Client: The target is an AsnC family transcriptional regulator from Paracoccus.

Target sequence: MRPVFVQFRCAPGKTYEVADAIYDREVVSELYSTSGDYDLIAKIYIPEEEDVGRFLAERLFDIEGINRTLTTMTFKAY

Starting minibinder: HNGEEKEVTAVITITDDRAEPKLIRTFDFAVRLLERMSKETGADIIMQVEAFTVDGKPPDTPTITFIGKDQAQVDALAREARERVRAQ

This is the structural model for those sequences.
Amino acid sequence: MRPVFVQFRCAPGKTYEVADAIYDREVVSELYSTSGDYDLIAKIYIPEEEDVGRFLAERLFDIEGINRTLTTMTFKAY
Amino acid sequence: HNGEEKEVTAVITITDDRAEPKLIRTFDFAVRLLERMSKETGADIIMQVEAFTVDGKPPDTPTITFIGKDQAQVDALAREARERVRAQ
């Protein structure tokens, strides 16, 4: 399992709907509201044998109301 | 951040006029490159992939950012990612 962090910028007024949709996909371990350029941040564990791009695109990025995503990956856990 | 007093970055915008899904290909390139460089160097490098989406459709120009403490390593990653895009 590898941790991947995804931040979401939602369309105006859509953050609650997008957060509900993200939870309903049952792939996130943690989901928080944020301030700044993005509205939400999710922590997602992805099996190491899975393609990260396919996992995200098929499981999360088709949700309506997402305008921008930032996916952060690292190979060193602390 | 451990010992990161000065961040260095390299940003790559990947333009691809081939058929969808460009986002998946961008992630595949970026993940494979980062895995290789991490294995070879052991460096503490963060990779970010930014995508603009409209109505659940990714745009044509996803952006990869490498963040680390070593300018040479970050530049090498950026250079190799650009070469892989051109080789497609």

Consultant: Every structure and binding call here comes from prediction, not from measurement.

Client: The first variant swaps binder Q to G at position 48, V to A at 49 and F to L at 52, all in strand 2. Q48 touches target L70 and hydrogen-bonds to T72, V49 pairs backbones with T71, and F52 rests on R68. Is binding impaired?

Consultant: Yes, predicted binding is impaired, and no reliable pose emerges. This strand pairs with a target strand, and glycine and alanine favor that shape less, which may loosen the pairing.

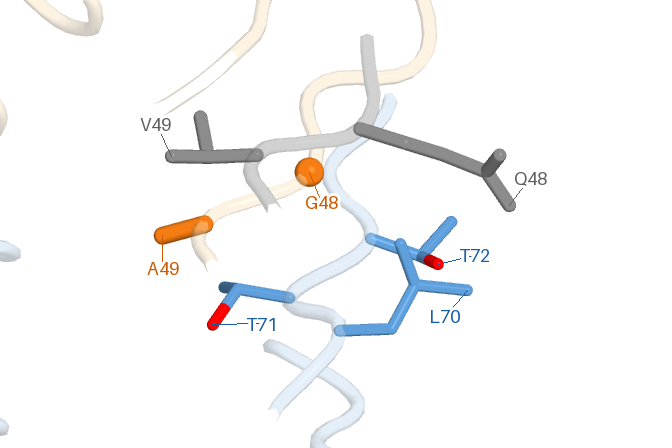
V49A and Q48G overlaid on the earlier pose by target L70, T71 and T72, with old side chains gray, new ones orange and target residues blue. The close-ups each come from a single predicted structure, whose polar contacts are dashed; only those that persist from model to model count as bonds in the text.

Client: Might M to W at position 47 with E to I at 50 make a weaker binder? M47 pairs with and touches target M73. E50 hydrogen-bonds to Y38, touches L70 and forms a salt bridge with R68.

Consultant: Yes, a weaker one is predicted, with its placement uncertain. Tryptophan may be too bulky, and isoleucine cannot make glutamate's polar contacts; either could matter.

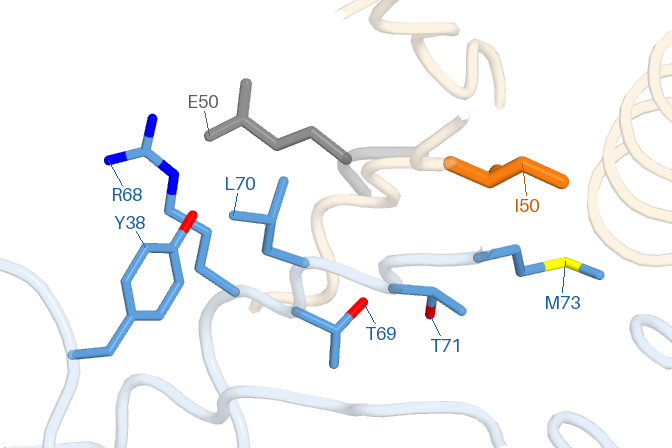
E50I overlaid on the earlier pose near target Y38 and R68.

Client: Give a verdict on N to D at position 2, Q to H at 48 and E to Y at 50: tighter, looser or the same? Binder N2 is in a loop without lasting target contact, while Q48 and E50 cover target Y38, R68, L70 and T72.

Consultant: Far looser, by prediction, with no dependable pose. Two rings replacing flexible polar side chains may crowd the paired strands.

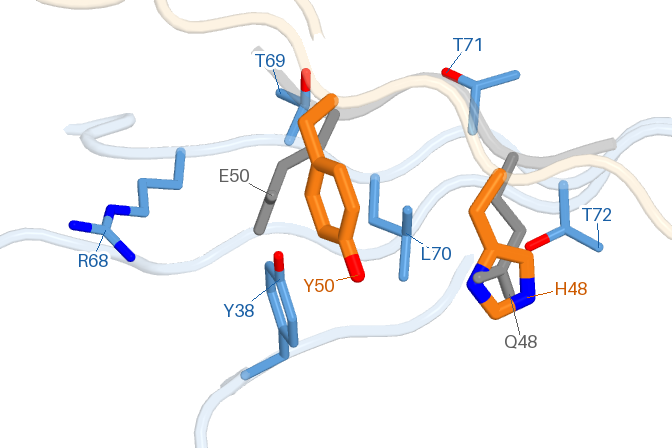
E50Y and Q48H near target Y38, R68, L70 and T72.

Client: Should F to Y at position 27 with S to P at 38 be avoided? In helix 1, F27 lies against target V52, G53, L56 and T71, and S38 against F75.

Consultant: Not necessarily; the pair is predicted to be neutral. Y27 keeps those neighbors, adds target F61 and M73, and hydrogen-bonds to T71. However, P38 leaves F75, and binder I24 loses A57. Gains and losses may cancel, so the starting design remains the incumbent.

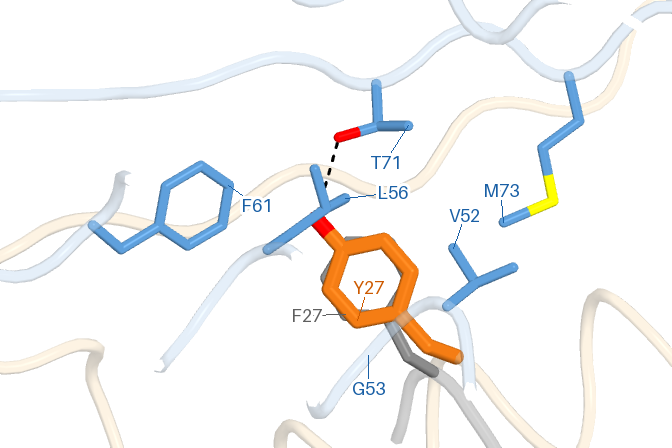
F27Y among target V52, L56, F61, T71 and M73.

Client: Is binding impaired by E to K at position 35 with Q to Y at 48? E35 bridges to target R2 and touches F75; Q48 meets L70 and T72.

Consultant: Yes, it is computed to be impaired, and the pose is unresolved. Lysine could repel R2. This is also another setback involving Q48, though that residue never changes alone.

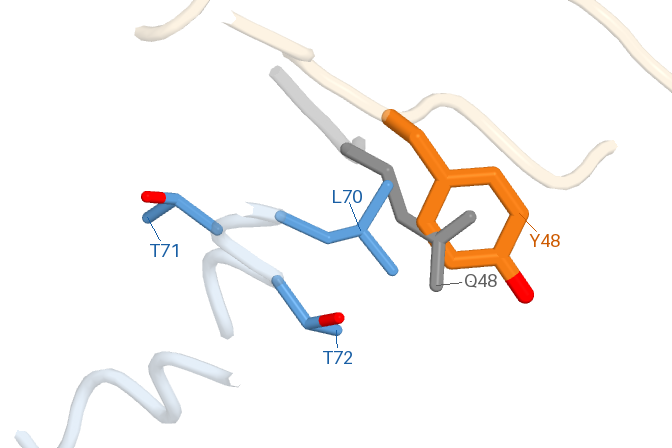
Q48Y beside target L70, T71 and T72.

Client: I wonder whether F to L at position 27 with G to A at 56 weakens the binder. F27 occupies the patch around target V52 and L56, while binder G56, in a loop, has no regular target contact.

Consultant: It is predicted to be much weaker, without a trustworthy pose. Branched leucine may fit the patch poorly, or the loop may need glycine's flexibility.

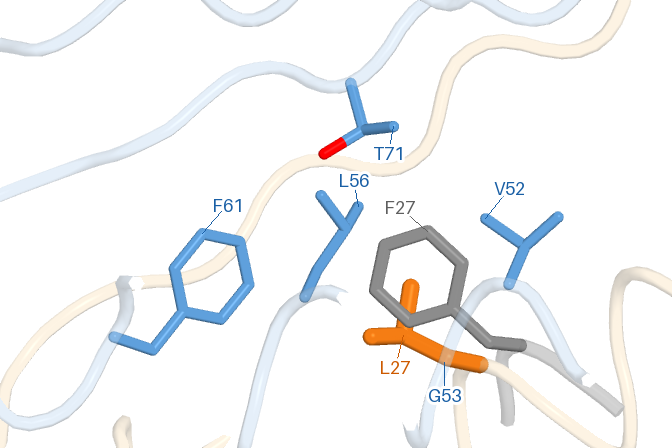
F27L near target V52, G53, L56 and T71.

Client: Tighter, looser or the same for F to M at position 27 with F to R at 52? The former sits in that same patch, the latter against target R68.

Consultant: Tighter, in the prediction, making this the incumbent. M27 keeps target V52, G53 and T71, while R52 only grazes N67 and R68. Binder D28 gains hydrogen bonds to the backbone of target V52, G53 and R54, although binder L23, I24 and E50 each lose a contact. Flexible methionine may let the helix settle differently, but the credit belongs to the pair.

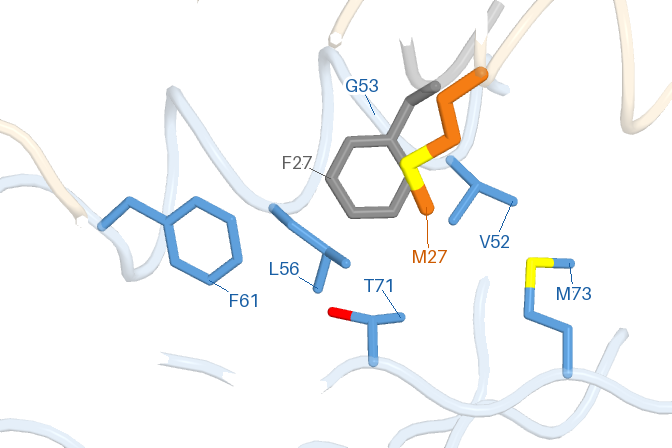
F27M near target V52, G53, L56 and T71.

Client: Should E to D at position 35 with A to D at 51 be avoided? E35 meets target R2 and F75, and A51 pairs backbones with T69.

Consultant: No, it boosts predicted binding and becomes the incumbent. D35 retains the salt bridge and F75 contact, and binder D51 still pairs with T69. The shorter acid at 35 may fit better, but such similar contacts do not explain the gain.

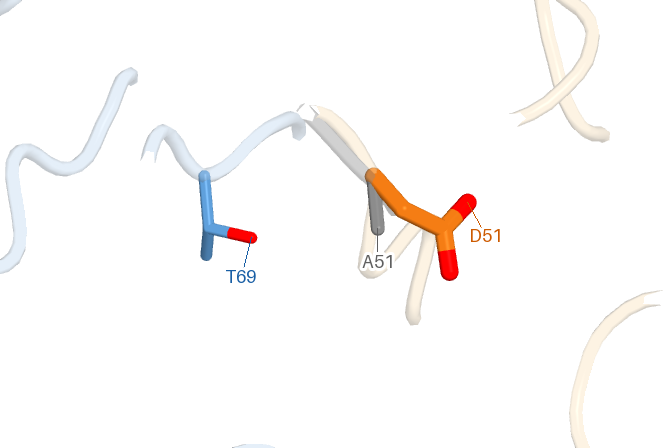
A51D beside target T69.

Client: Is binding impaired by D to A at position 51, P to V at 59 and P to Y at 62? Binder D51 pairs with target T69. In strand 3, P59 brushes R68 and P62 has no persistent target contact.

Consultant: Not at all; predicted binding is greatly enhanced, giving a new incumbent. A51 keeps the pairing, and neither V59 nor Y62 holds on to the target. Elsewhere, binder L23 regains F61, D28 rests against G53 and S38 hydrogen-bonds to the A77 backbone, while M27 loses T71. Since position 51 merely reverts, replacing the prolines may be what helps, perhaps by steadying the binder's sheet.

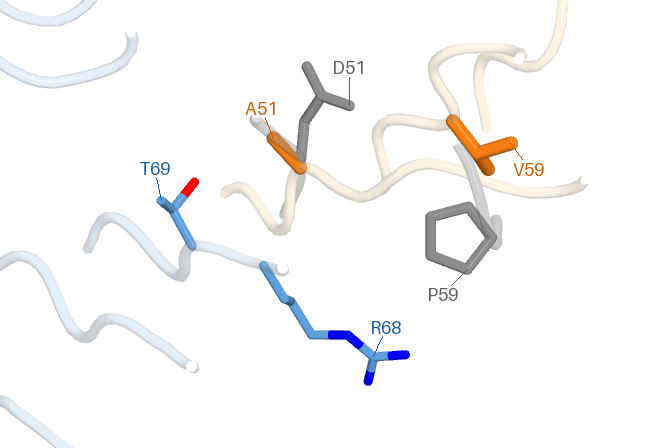
D51A and P59V near target R68 and T69.

Client: Might M to L at position 47 with E to G at 50 give a weaker binder? M47 now pairs with target M73 and touches F75; E50 engages Y38 and R68.

Consultant: Not weaker, just equivalent in the model, so the incumbent stays. L47 keeps the pairing without the F75 contact, and G50 only skims T69 and L70. Binder V31 gains V52, while Q48 loses L70. Apparently the R68 salt bridge is dispensable here.

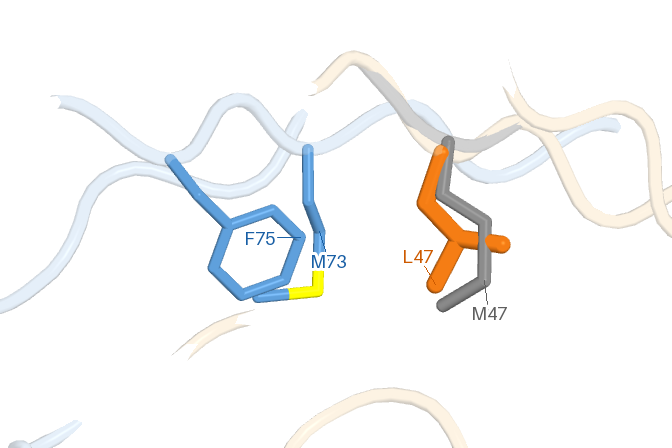
M47L beside target M73 and F75.

Client: Your verdict on L to I at position 34 with A to S at 43? L34 leans on target F75, and A43, in a loop, lightly touches F75 and A77.

Consultant: Looser, as computed. Both new residues keep those contacts, but binder S38 loses F75, and M27 trades V52 for T71. Binder R32 gains a salt bridge to target D51. Isoleucine branches close to the backbone, which may suit this helix less well.

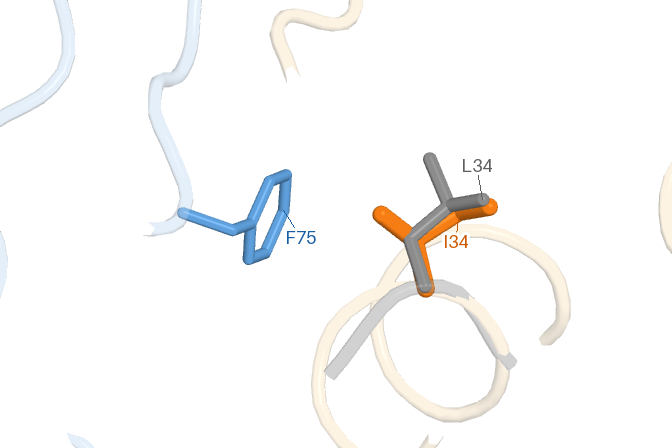
L34I against target F75.

Client: Should I to D at position 24 with D to L at 35 be avoided? I24 covers target G53, R54 and A57; D35 meets R2 and F75.

Consultant: Not necessarily; the predicted effect is neutral, and the incumbent stands. D24 retains only G53, and L35 keeps F75 but loses the salt bridge. Leucine's nonpolar surface beside the ring may compensate.

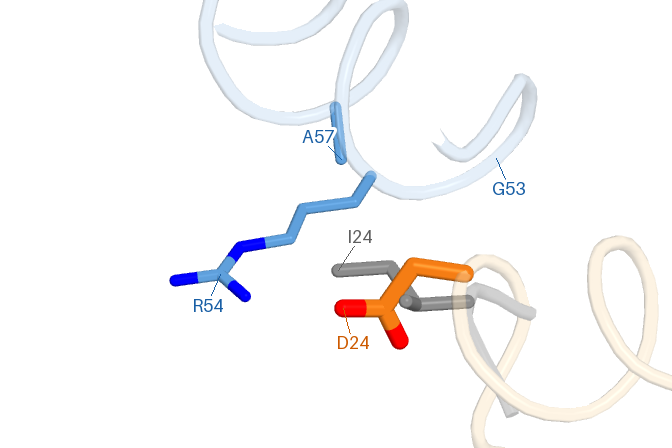
I24D near target G53, R54 and A57.

Client: Is binding impaired by D to A at position 28 with L to V at 34? D28 hydrogen-bonds to the backbone of target V52, G53 and R54, despite sitting near the like-charged target D51. L34 touches F75.

Consultant: Yes, modelled binding is impaired. A28 just grazes target D51, while V34 still reaches F75. Losing the hydrogen bonds probably outweighs relieving the repulsion, though valine shares isoleucine's branching and could also be responsible.

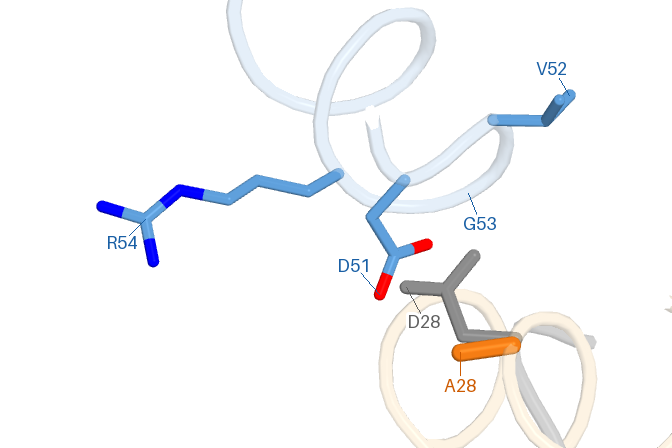
D28A beside target D51, V52, G53 and R54.

Client: Could you tell me whether K to S at position 39 with D to E at 44 weakens the binder? K39 brushes target A77, and D44 brushes F75, K76 and A77.

Consultant: The prediction is equivalent binding, so neither swap is kept. S39 still skims A77, and E44 skims T74, F75 and K76. Such glancing contacts probably contribute little.

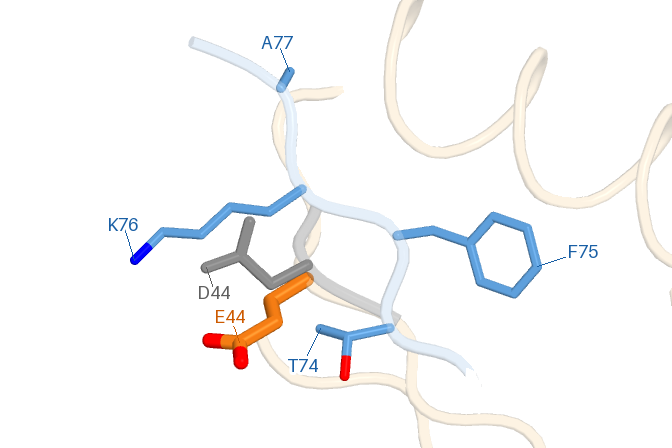
D44E near target T74, F75, K76 and A77.

Client: Tighter, looser or the same for L to M at position 34 with A to L at 43? L34 rests on target F75, and A43 lies at the edge of F75 and A77.

Consultant: The same, by prediction, leaving the incumbent in place. M34 and L43 preserve those contacts, while small gains and losses appear elsewhere. Like leucine, methionine has no branch next to the backbone, which may explain why it is tolerated.

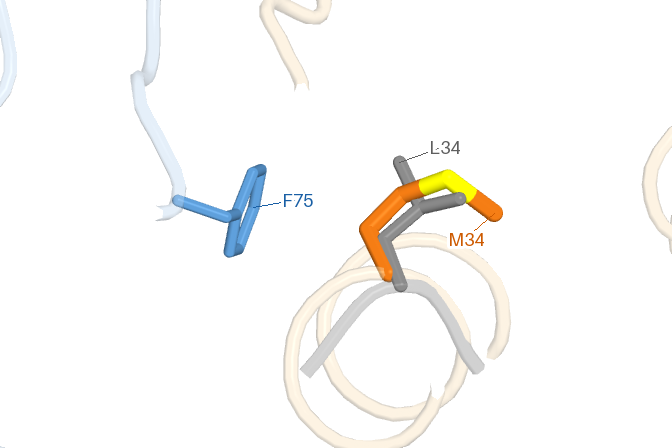
L34M against target F75.

Client: Should E to K at position 50 with T to V at 53 be avoided? E50 engages target Y38 and R68, and T53 only brushes N67.

Consultant: Yes, predicted binding drops sharply. V53 touches and pairs with N67, but K50 puts a positive charge beside R68. Binder R52 loses R68, L23 loses F61, and D28 no longer rests against G53. As the variant with glycine at 50 holds up, repulsion is a likelier cause than the missing salt bridge.

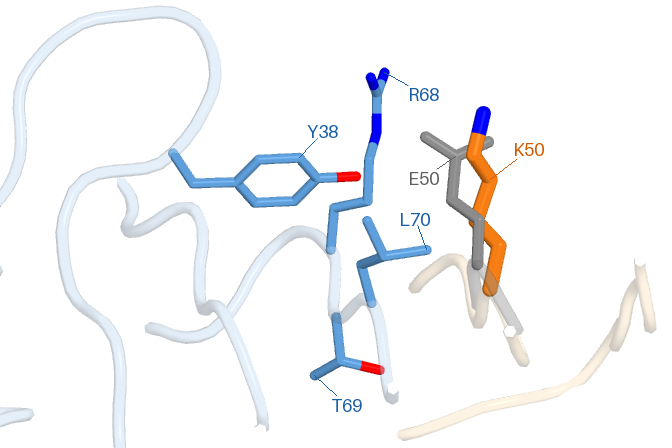
E50K near target Y38 and R68.

Client: Which design is best overall?

Consultant: The ninth variant, predicted to bind far better than the start, with a confidently modelled interface. It carries M27, D35, R52, V59 and Y62.

Final sequence: HNGEEKEVTAVITITDDRAEPKLIRTMDFAVRLLDRMSKETGADIIMQVEARTVDGKPVDTYTITFIGKDQAQVDALAREARERVRAQ

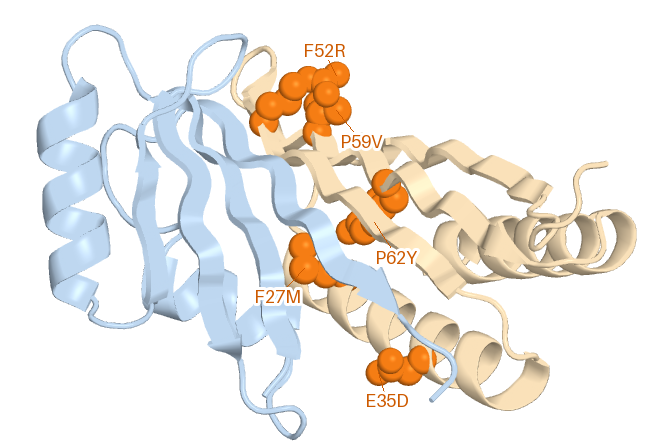
The final complex, with the target pale blue, the binder pale orange and changed side chains as orange spheres.

Client: What does this target want from a binder?

Consultant: The predictions favor a strand whose backbone, at binder positions 45, 47, 49 and 51, pairs with target F75, M73, T71 and T69. Along it, they favor keeping Q48 against T72 and an acid at 50 facing R68, though glycine there is tolerated. Strand 3 fares best without prolines at 59 and 62.

On the helix, they favor methionine or an aromatic at 27 against target V52 and G53, aspartate at 28 for the neighboring target backbone, and leucine or methionine at 34 on F75. Binder L23 and V31 add nonpolar contacts, while 24, 39 and 44 look permissive.

They disfavor lysine facing target R2 or R68, isoleucine or valine at 34, rings at 47, 48 or 50, and possibly leucine at 27. Every swap comes with others, so each preference remains an inference.